Mutating a minibinder against a DUF3291 domain-containing protein

The target is a DUF3291 domain-containing protein from Pseudonocardiaceae.

Target sequence: MPRAFYHFTCEHRARSIQRSLELRPNRHPLLGHWLVWLTDLPQPDRWGLGLTSNWLTCDRTAVRVSVQPTDDIVRWSAWALWHKVPPVMLDVLHENARPEHWWVATVPLRISDVAAATSRGLRRTS

Starting minibinder: PSKEEILEVLAELIKRLREFVKEYGDSDEDDDDFIEDVSEWTEEAVRMIRKILRRFMRKIEEED

Structure prediction before any mutation:
């Protein structure tokens, strides 16, 4: 179990997360499940950040949100096996990505830290 | 995976995407973060369906 998990997002979404102090699941339109997407990598990887970073209207690599390990956080590969995600879908999801670093949860997760592109300022105000 | 298996996956994914978009279209929710989330997830879902369709087309070509 990694010592910390990370979610990368843009500044305006980070403000909402900071207010609630939670990362909340979003319904994935194709998987049909509510998921929180996490990485065990402390640095951003656009594709590795839960499929949301490369086609969006905001820079999803701008802010790092940290989460402490809990039993609710499972490795993506284990979750995908349990939910019988079709192999062709896995091939597409994993293309040009590093899915070995992906972790998911199906419940809201309490955050432990938020670090922005100008990280020192935001970290001090939280 | 056979081309029949890929088609079955595509059909199910298209159905799930239609249901997702319908739930959004029936909503009066005007939360900008919600609307942005639905739009971004829809764009990602279409991109994934296109990639799966491309794999199906390659499978057809290989079996000719």
């Amino acid at each position: 179990m990694p010592r910390a998990f990370y979610h990368f997002t843009c500044e305006h979404r980070a403000r909402s997360i900071q207010r609630s102090l939670e990362l909340r699941p979003n319904r994935h339109p194709l998987l049909g499940h509510w998921l929180v997407w996490l990485t065990d990598l402390p640095q951003p990887d656009r594709w590795g950040l839960g499929l949301t970073s490369n086609w969006l209207t905001c820079d999803r690599t701008a802010v790092r949100v940290s989460v402490q390990p809990t039993d609710d956080i499972v490795r993506w590969s284990a979750w995908a096996l349990w939910h019988k995600v079709p192999p062709v879908m896995l091939d597409v999801l994993h293309e040009n990505a590093r899915p070995e670093h992906w972790w998911v949860a199906t419940v809201p997760l309490r955050i432990s830290d938020v670090a922005a592109a100008t990280s020192r300022g935001l970290r001090r105000t939280s | 995976p056979s081309k029949e298996e890929i088609l079955e996956v595509l059909a199910e994914l298209i159905k799930r995407l239609r249901e997702f978009v319908k739930e959004y279209g029936d909503s009066d929710e005007d939360d900008d973060d919600f609307i942005e989330d639905v739009s971004e997830w829809t764009e990602e879902a279409v991109r994934m369906i296109r990639k799966i369709l491309r794999r199906f087309m390659r499978k057809i070509e290989e079996e000719d």

All structures and changes in binding described here come from prediction, not measurement.

The first round makes p.Glu40Gln in the binder's second helix, where the glutamate forms salt bridges with target Arg13 and Arg60 and rests against Leu56. Predicted binding is weaker, so the starting design remains the parent, the best design so far. Gln40 lies against target Trp55 without the salt bridges, suggesting that the negative charge matters.

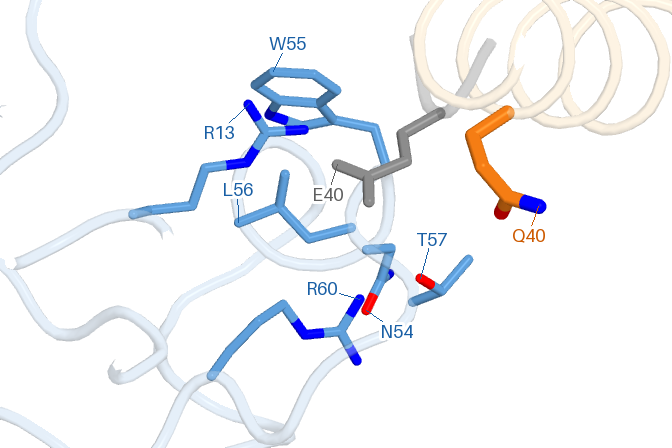
The p.Glu40Gln mutation near target Arg13, Trp55 and Arg60, with the old side chain gray, the new one orange and target residues blue. Dashes in these pictures mark polar contacts in a single prediction; a bond that most other predictions lack is treated as absent in the text.

Round 2, p.Arg47Tyr, replaces a second-helix arginine that only grazes target Trp55. The variant is predicted to bind more weakly and is set aside. The tyrosine finds no lasting partner, and the contacts do not explain the loss.

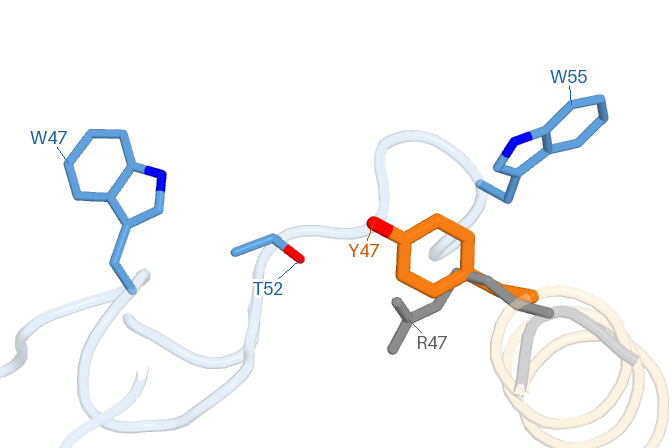
Binder p.Arg47Tyr with target Trp47, Thr52 and Trp55.

Nearby, binder Glu44 also brushes target Trp55, and round 3 shortens it with p.Glu44Asp. This is computed to be unfavorable, and Glu44 stays. The aspartate makes only glancing contact with target Thr52, leaving the cause unclear.

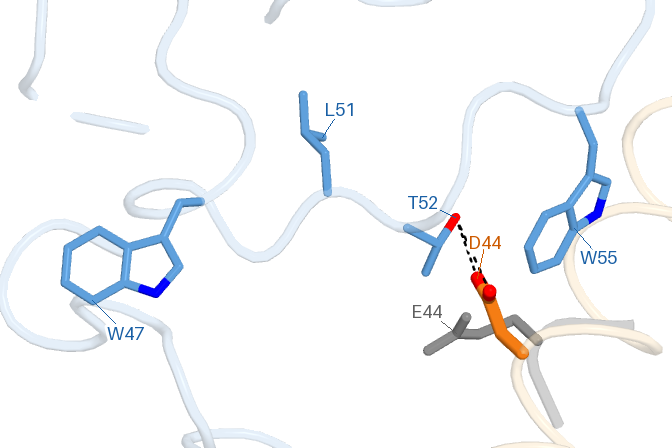
Binder p.Glu44Asp with target Thr52 and Trp55.

Round 4 introduces p.Phe20Tyr in the first helix, where the ring lies against target loop residue Pro29 and neighboring Arg27. The result is a predicted gain, and this variant becomes the parent. Tyrosine keeps both contacts, while binder Asp37 acquires a hydrogen bond to target Asn26. The added hydroxyl may suit the partly polar surroundings of Arg27, although it has no evident hydrogen-bond partner.

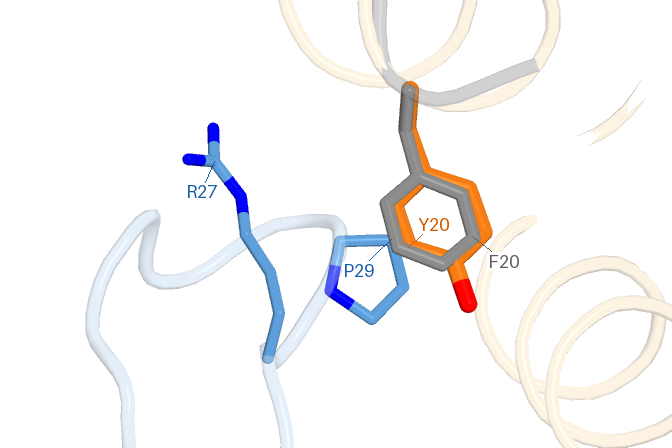
Binder p.Phe20Tyr with target Arg27 and Pro29.

Binder Lys51, in the second helix, touches target Val92 and pairs with Glu95. Round 5 reverses its charge with p.Lys51Glu. Predicted binding is essentially unchanged, and the parent is retained. Glu51 still touches Val92 but sits near the like charge of Glu95. Binder Arg55 now pairs with Glu95, which may compensate.

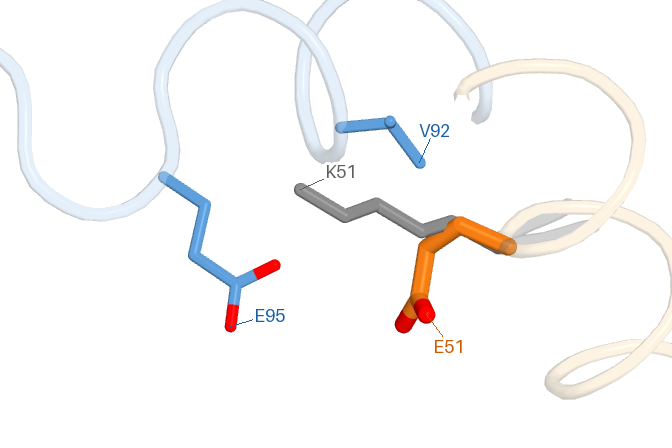
Binder p.Lys51Glu with target Val92 and Glu95.

In round 6, p.Ile52Leu alters the adjacent residue, which sits against Val88 and Val92 on a target helix. A large predicted loss follows, so Ile52 stays. Leucine keeps Val92 but loses Val88, and the bond from binder Asp37 to target Asn26 disappears. Moving the side chain's branch point may spoil the fit in this parent.

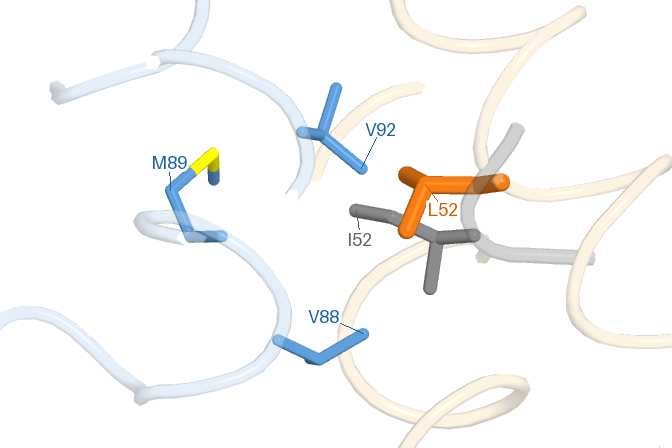
Binder p.Ile52Leu with target Val88, Met89 and Val92.

Round 7 applies p.Glu40Gln to the Tyr20 parent, in which Glu40 pairs with target Arg13 and Arg60, touches Trp55 and hydrogen-bonds to Thr57. The variant is predicted to bind much more weakly and is dropped. No reliable binding arrangement emerges, but the direction agrees with round 1: a neutral amide appears to be a poor substitute for the carboxylate.

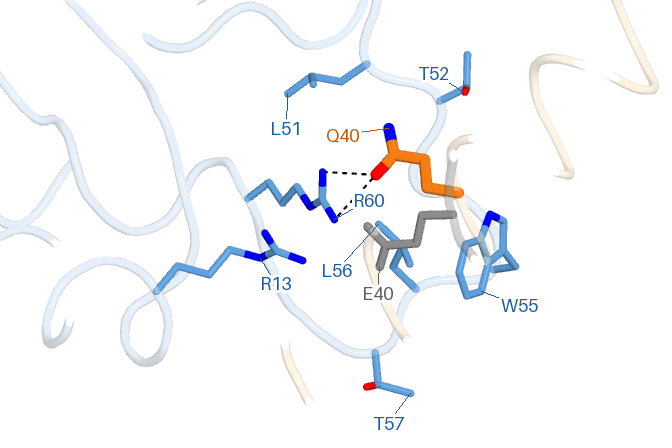
Binder p.Glu40Gln with target Arg13, Thr57 and Arg60.

Round 8 replaces the same arginine-paired glutamate through p.Glu40His. Predicted binding is weaker, and the parent stands. Histidine rests on target Leu56 without salt bridges, and binder Glu36 loses its hydrogen bond to target His12. A largely neutral ring probably cannot satisfy this positive patch.

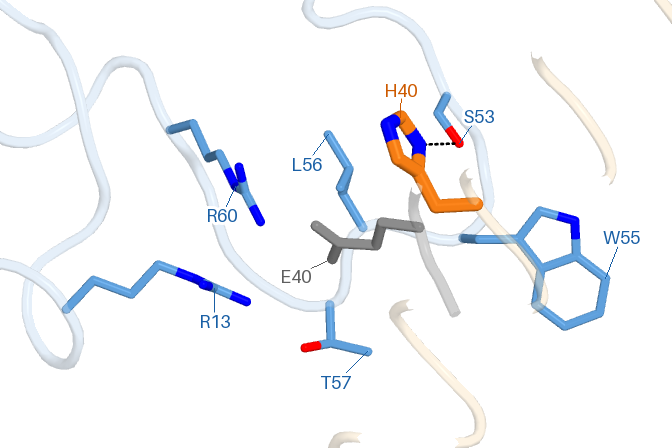
Binder p.Glu40His with target Arg13, Leu56 and Arg60.

Binder Ala45, in the second helix, nestles against target Pro29 and Leu30. Round 9 adds a hydroxyl with p.Ala45Ser. There is little predicted change, and alanine is kept. Serine holds Leu30 but not Pro29, and seems small enough to be tolerated.

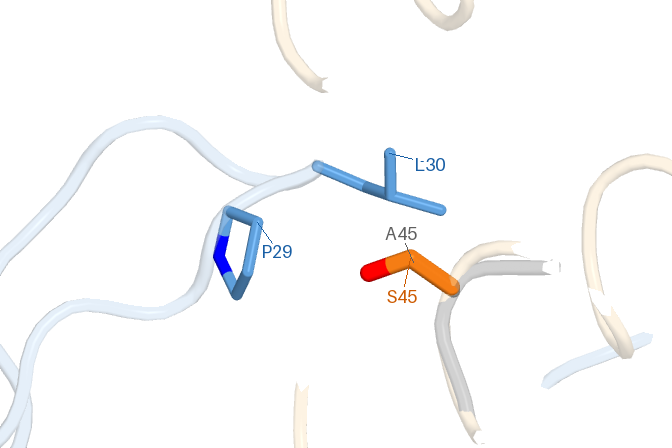
Binder p.Ala45Ser with target Pro29 and Leu30.

Round 10, p.Ala45Ile, puts a branched hydrocarbon in place of the methyl group facing that loop. This is computed to be strongly unfavorable and is not carried forward. Ile45 touches target Leu30 but not Pro29, and binder Trp41 shifts from target His28 to Arg27. The extra bulk probably disturbs the close approach of helix and loop.

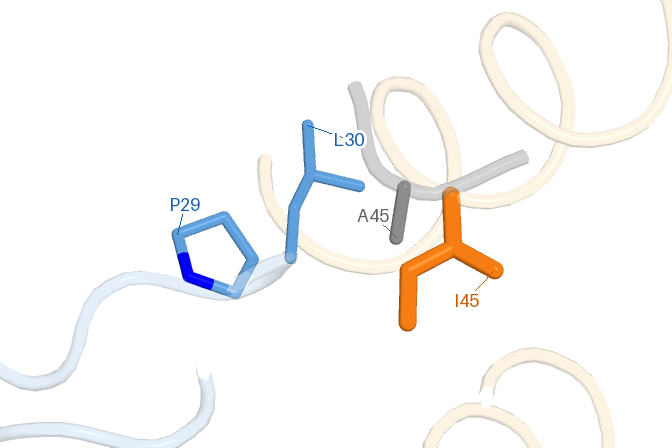
Binder p.Ala45Ile with target Pro29 and Leu30.

One helical turn along, binder Met48 contacts a hydrophobic cluster of target Leu30, Met89, Val92 and Leu93. Round 11 makes p.Met48Gln. Predicted binding is far weaker, so the parent is unchanged. The variant cannot be placed on the target with confidence. Glutamine resembles methionine in length, but burying its polar amide among these side chains is likely to be costly.

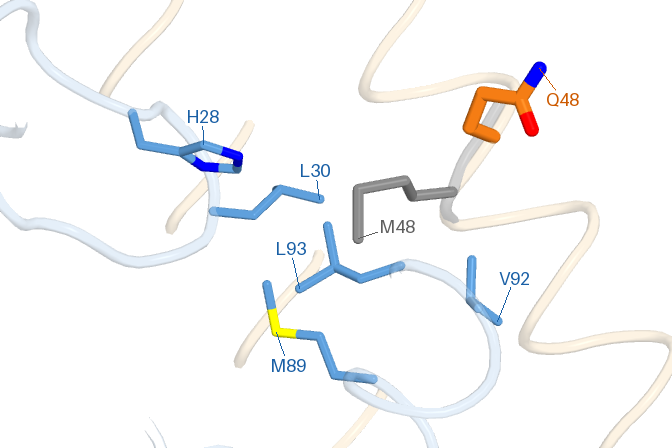
Binder p.Met48Gln, laid onto the parent's pose, with target Leu30, Met89, Val92 and Leu93.

Round 12 makes p.Arg16Lys in the first helix, where arginine hydrogen-bonds to the backbone of target Leu30 and Leu31. The outcome is a predicted loss, and Arg16 stays. Lysine retains only the Leu30 bond. Its charge is the same, but its amino group presumably cannot span the backbone as the broad guanidinium group does.

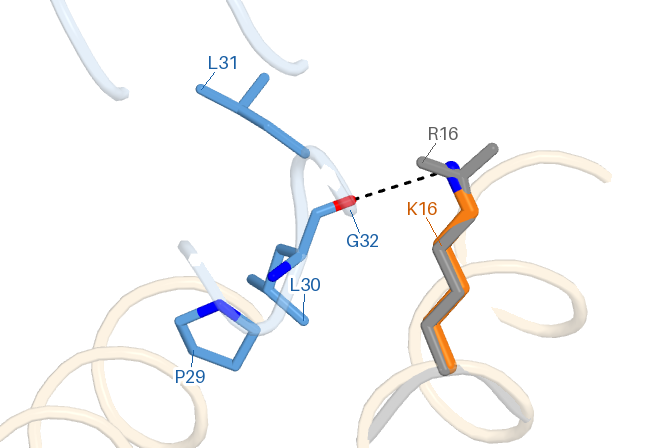
Binder p.Arg16Lys with target Leu30 and Leu31.

In round 13, p.Glu40Trp replaces the binder's partner for target Arg13 and Arg60 with a large aromatic residue. The variant is predicted to bind far more weakly and is discarded. Its placement is uncertain. Like glutamine and histidine, tryptophan lacks the negative charge, and its size may add to the penalty.

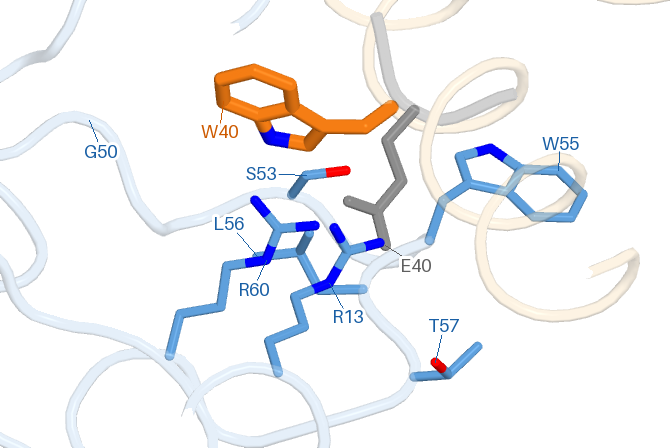
Binder p.Glu40Trp with target Arg13, Trp55 and Arg60.

Round 14 makes p.Met48Ile at the methionine facing target Leu30, Met89, Val92 and Leu93. This variant is predicted to bind more tightly and becomes the parent, carrying Tyr20 with it. Ile48 keeps Leu30, Val92 and Leu93, while binder Ile52 takes up the contact with Met89. Isoleucine preserves the nonpolar character that glutamine lacks, and its compact, less flexible shape may fit the cluster better.

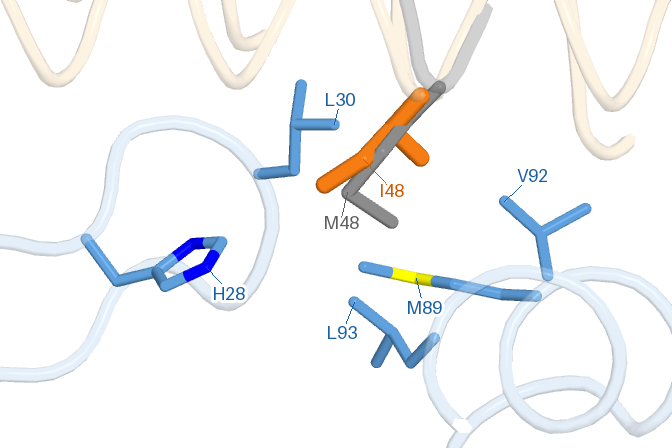
Binder p.Met48Ile with target Leu30, Met89, Val92 and Leu93.

Round 15 tests p.Ala45Leu, again at the alanine against target Pro29 and Leu30. It brings a large predicted loss, and Ala45 remains. No dependable model of the complex results. Together with the serine and isoleucine variants, this suggests that there is room only for a small side chain.

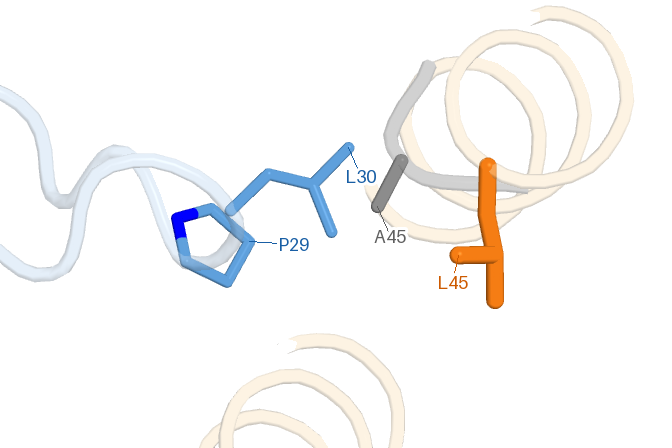
Binder p.Ala45Leu with target Pro29 and Leu30.

Round 16 makes p.Ile52Leu in the Ile48 parent, where Ile52 touches target Val88, Met89 and Val92. Predicted binding is about the same, and the parent is kept. Leucine loses Met89 but this time holds both valines. The parents in rounds 6 and 16 differ only at position 48, so the fit at 52 appears to depend on this neighbor along the helix.

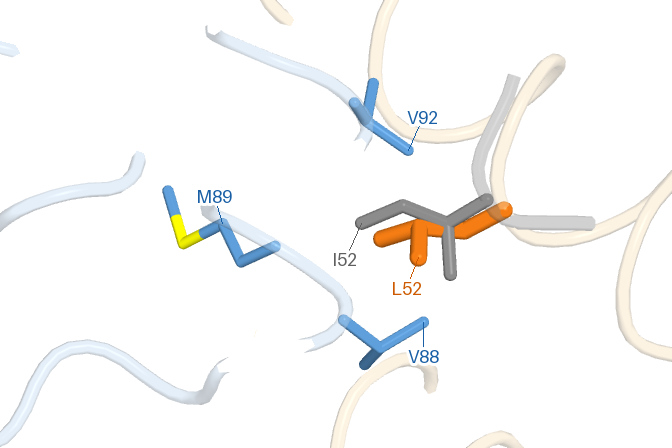
Binder p.Ile52Leu with target Val88, Met89 and Val92.

Round 17, p.Arg16Asn, shortens the residue that in this parent hydrogen-bonds to the backbone of target Leu30. The mutation is computed to be highly unfavorable and is not adopted. Asn16 bonds to the backbone of target Pro29 and Leu30, but the binder shifts, and its Leu13 loses target Leu30 and Met89. A short side chain may reach the loop only at the expense of nearby packing.

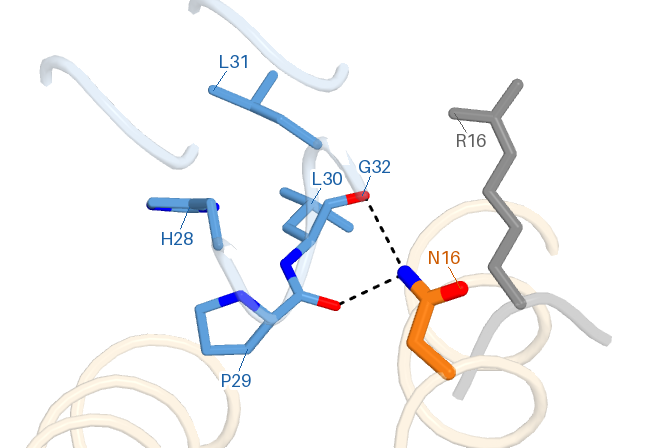
Binder p.Arg16Asn with target Pro29, Leu30 and Leu31.

The best design is therefore p.Phe20Tyr/p.Met48Ile, which has a confidently modelled interface and is predicted to bind much more tightly than the starting design.

Final minibinder: PSKEEILEVLAELIKRLREYVKEYGDSDEDDDDFIEDVSEWTEEAVRIIRKILRRFMRKIEEED

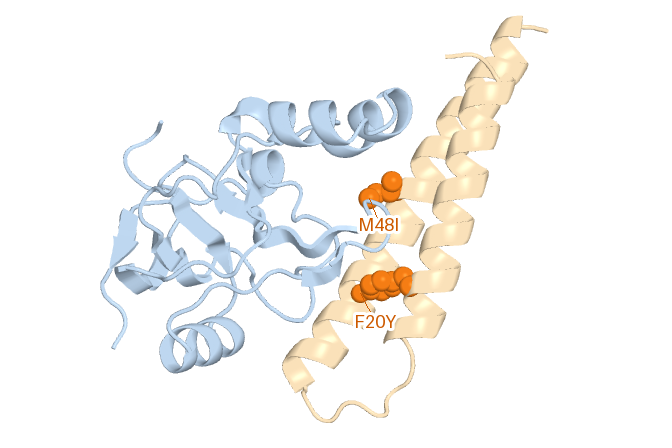
The whole final complex, with the target pale blue, the binder pale orange and the side chains that differ from the start as orange spheres.

For this target, the predictions favor nonpolar side chains over the surface formed by its Leu30, Val88, Met89, Val92 and Leu93. Isoleucine is preferred at binder position 48, where a polar amide should be avoided. It is also the safer choice at 52, where leucine is tolerated with Ile48 but not with Met48. Binder Val9, Leu13 and Ile49 complete this surface, though they are untested.

Along the target segment from Arg27 to Leu31, the predictions favor tyrosine at binder position 20, arginine rather than lysine or asparagine at 16, and alanine or serine at 45, where bulk is penalized. The untested binder residues Tyr24 and Trp41 add aromatic contacts here.

Facing target Arg13 and Arg60, the predictions favor an acidic patch, with Glu40 preferred over every replacement tried and the untested Asp33, Glu36 and Asp37 pairing with Arg13. Charge appears less critical at binder position 51, while Arg47 and Glu44 are best retained over the alternatives tried, despite their marginal contacts.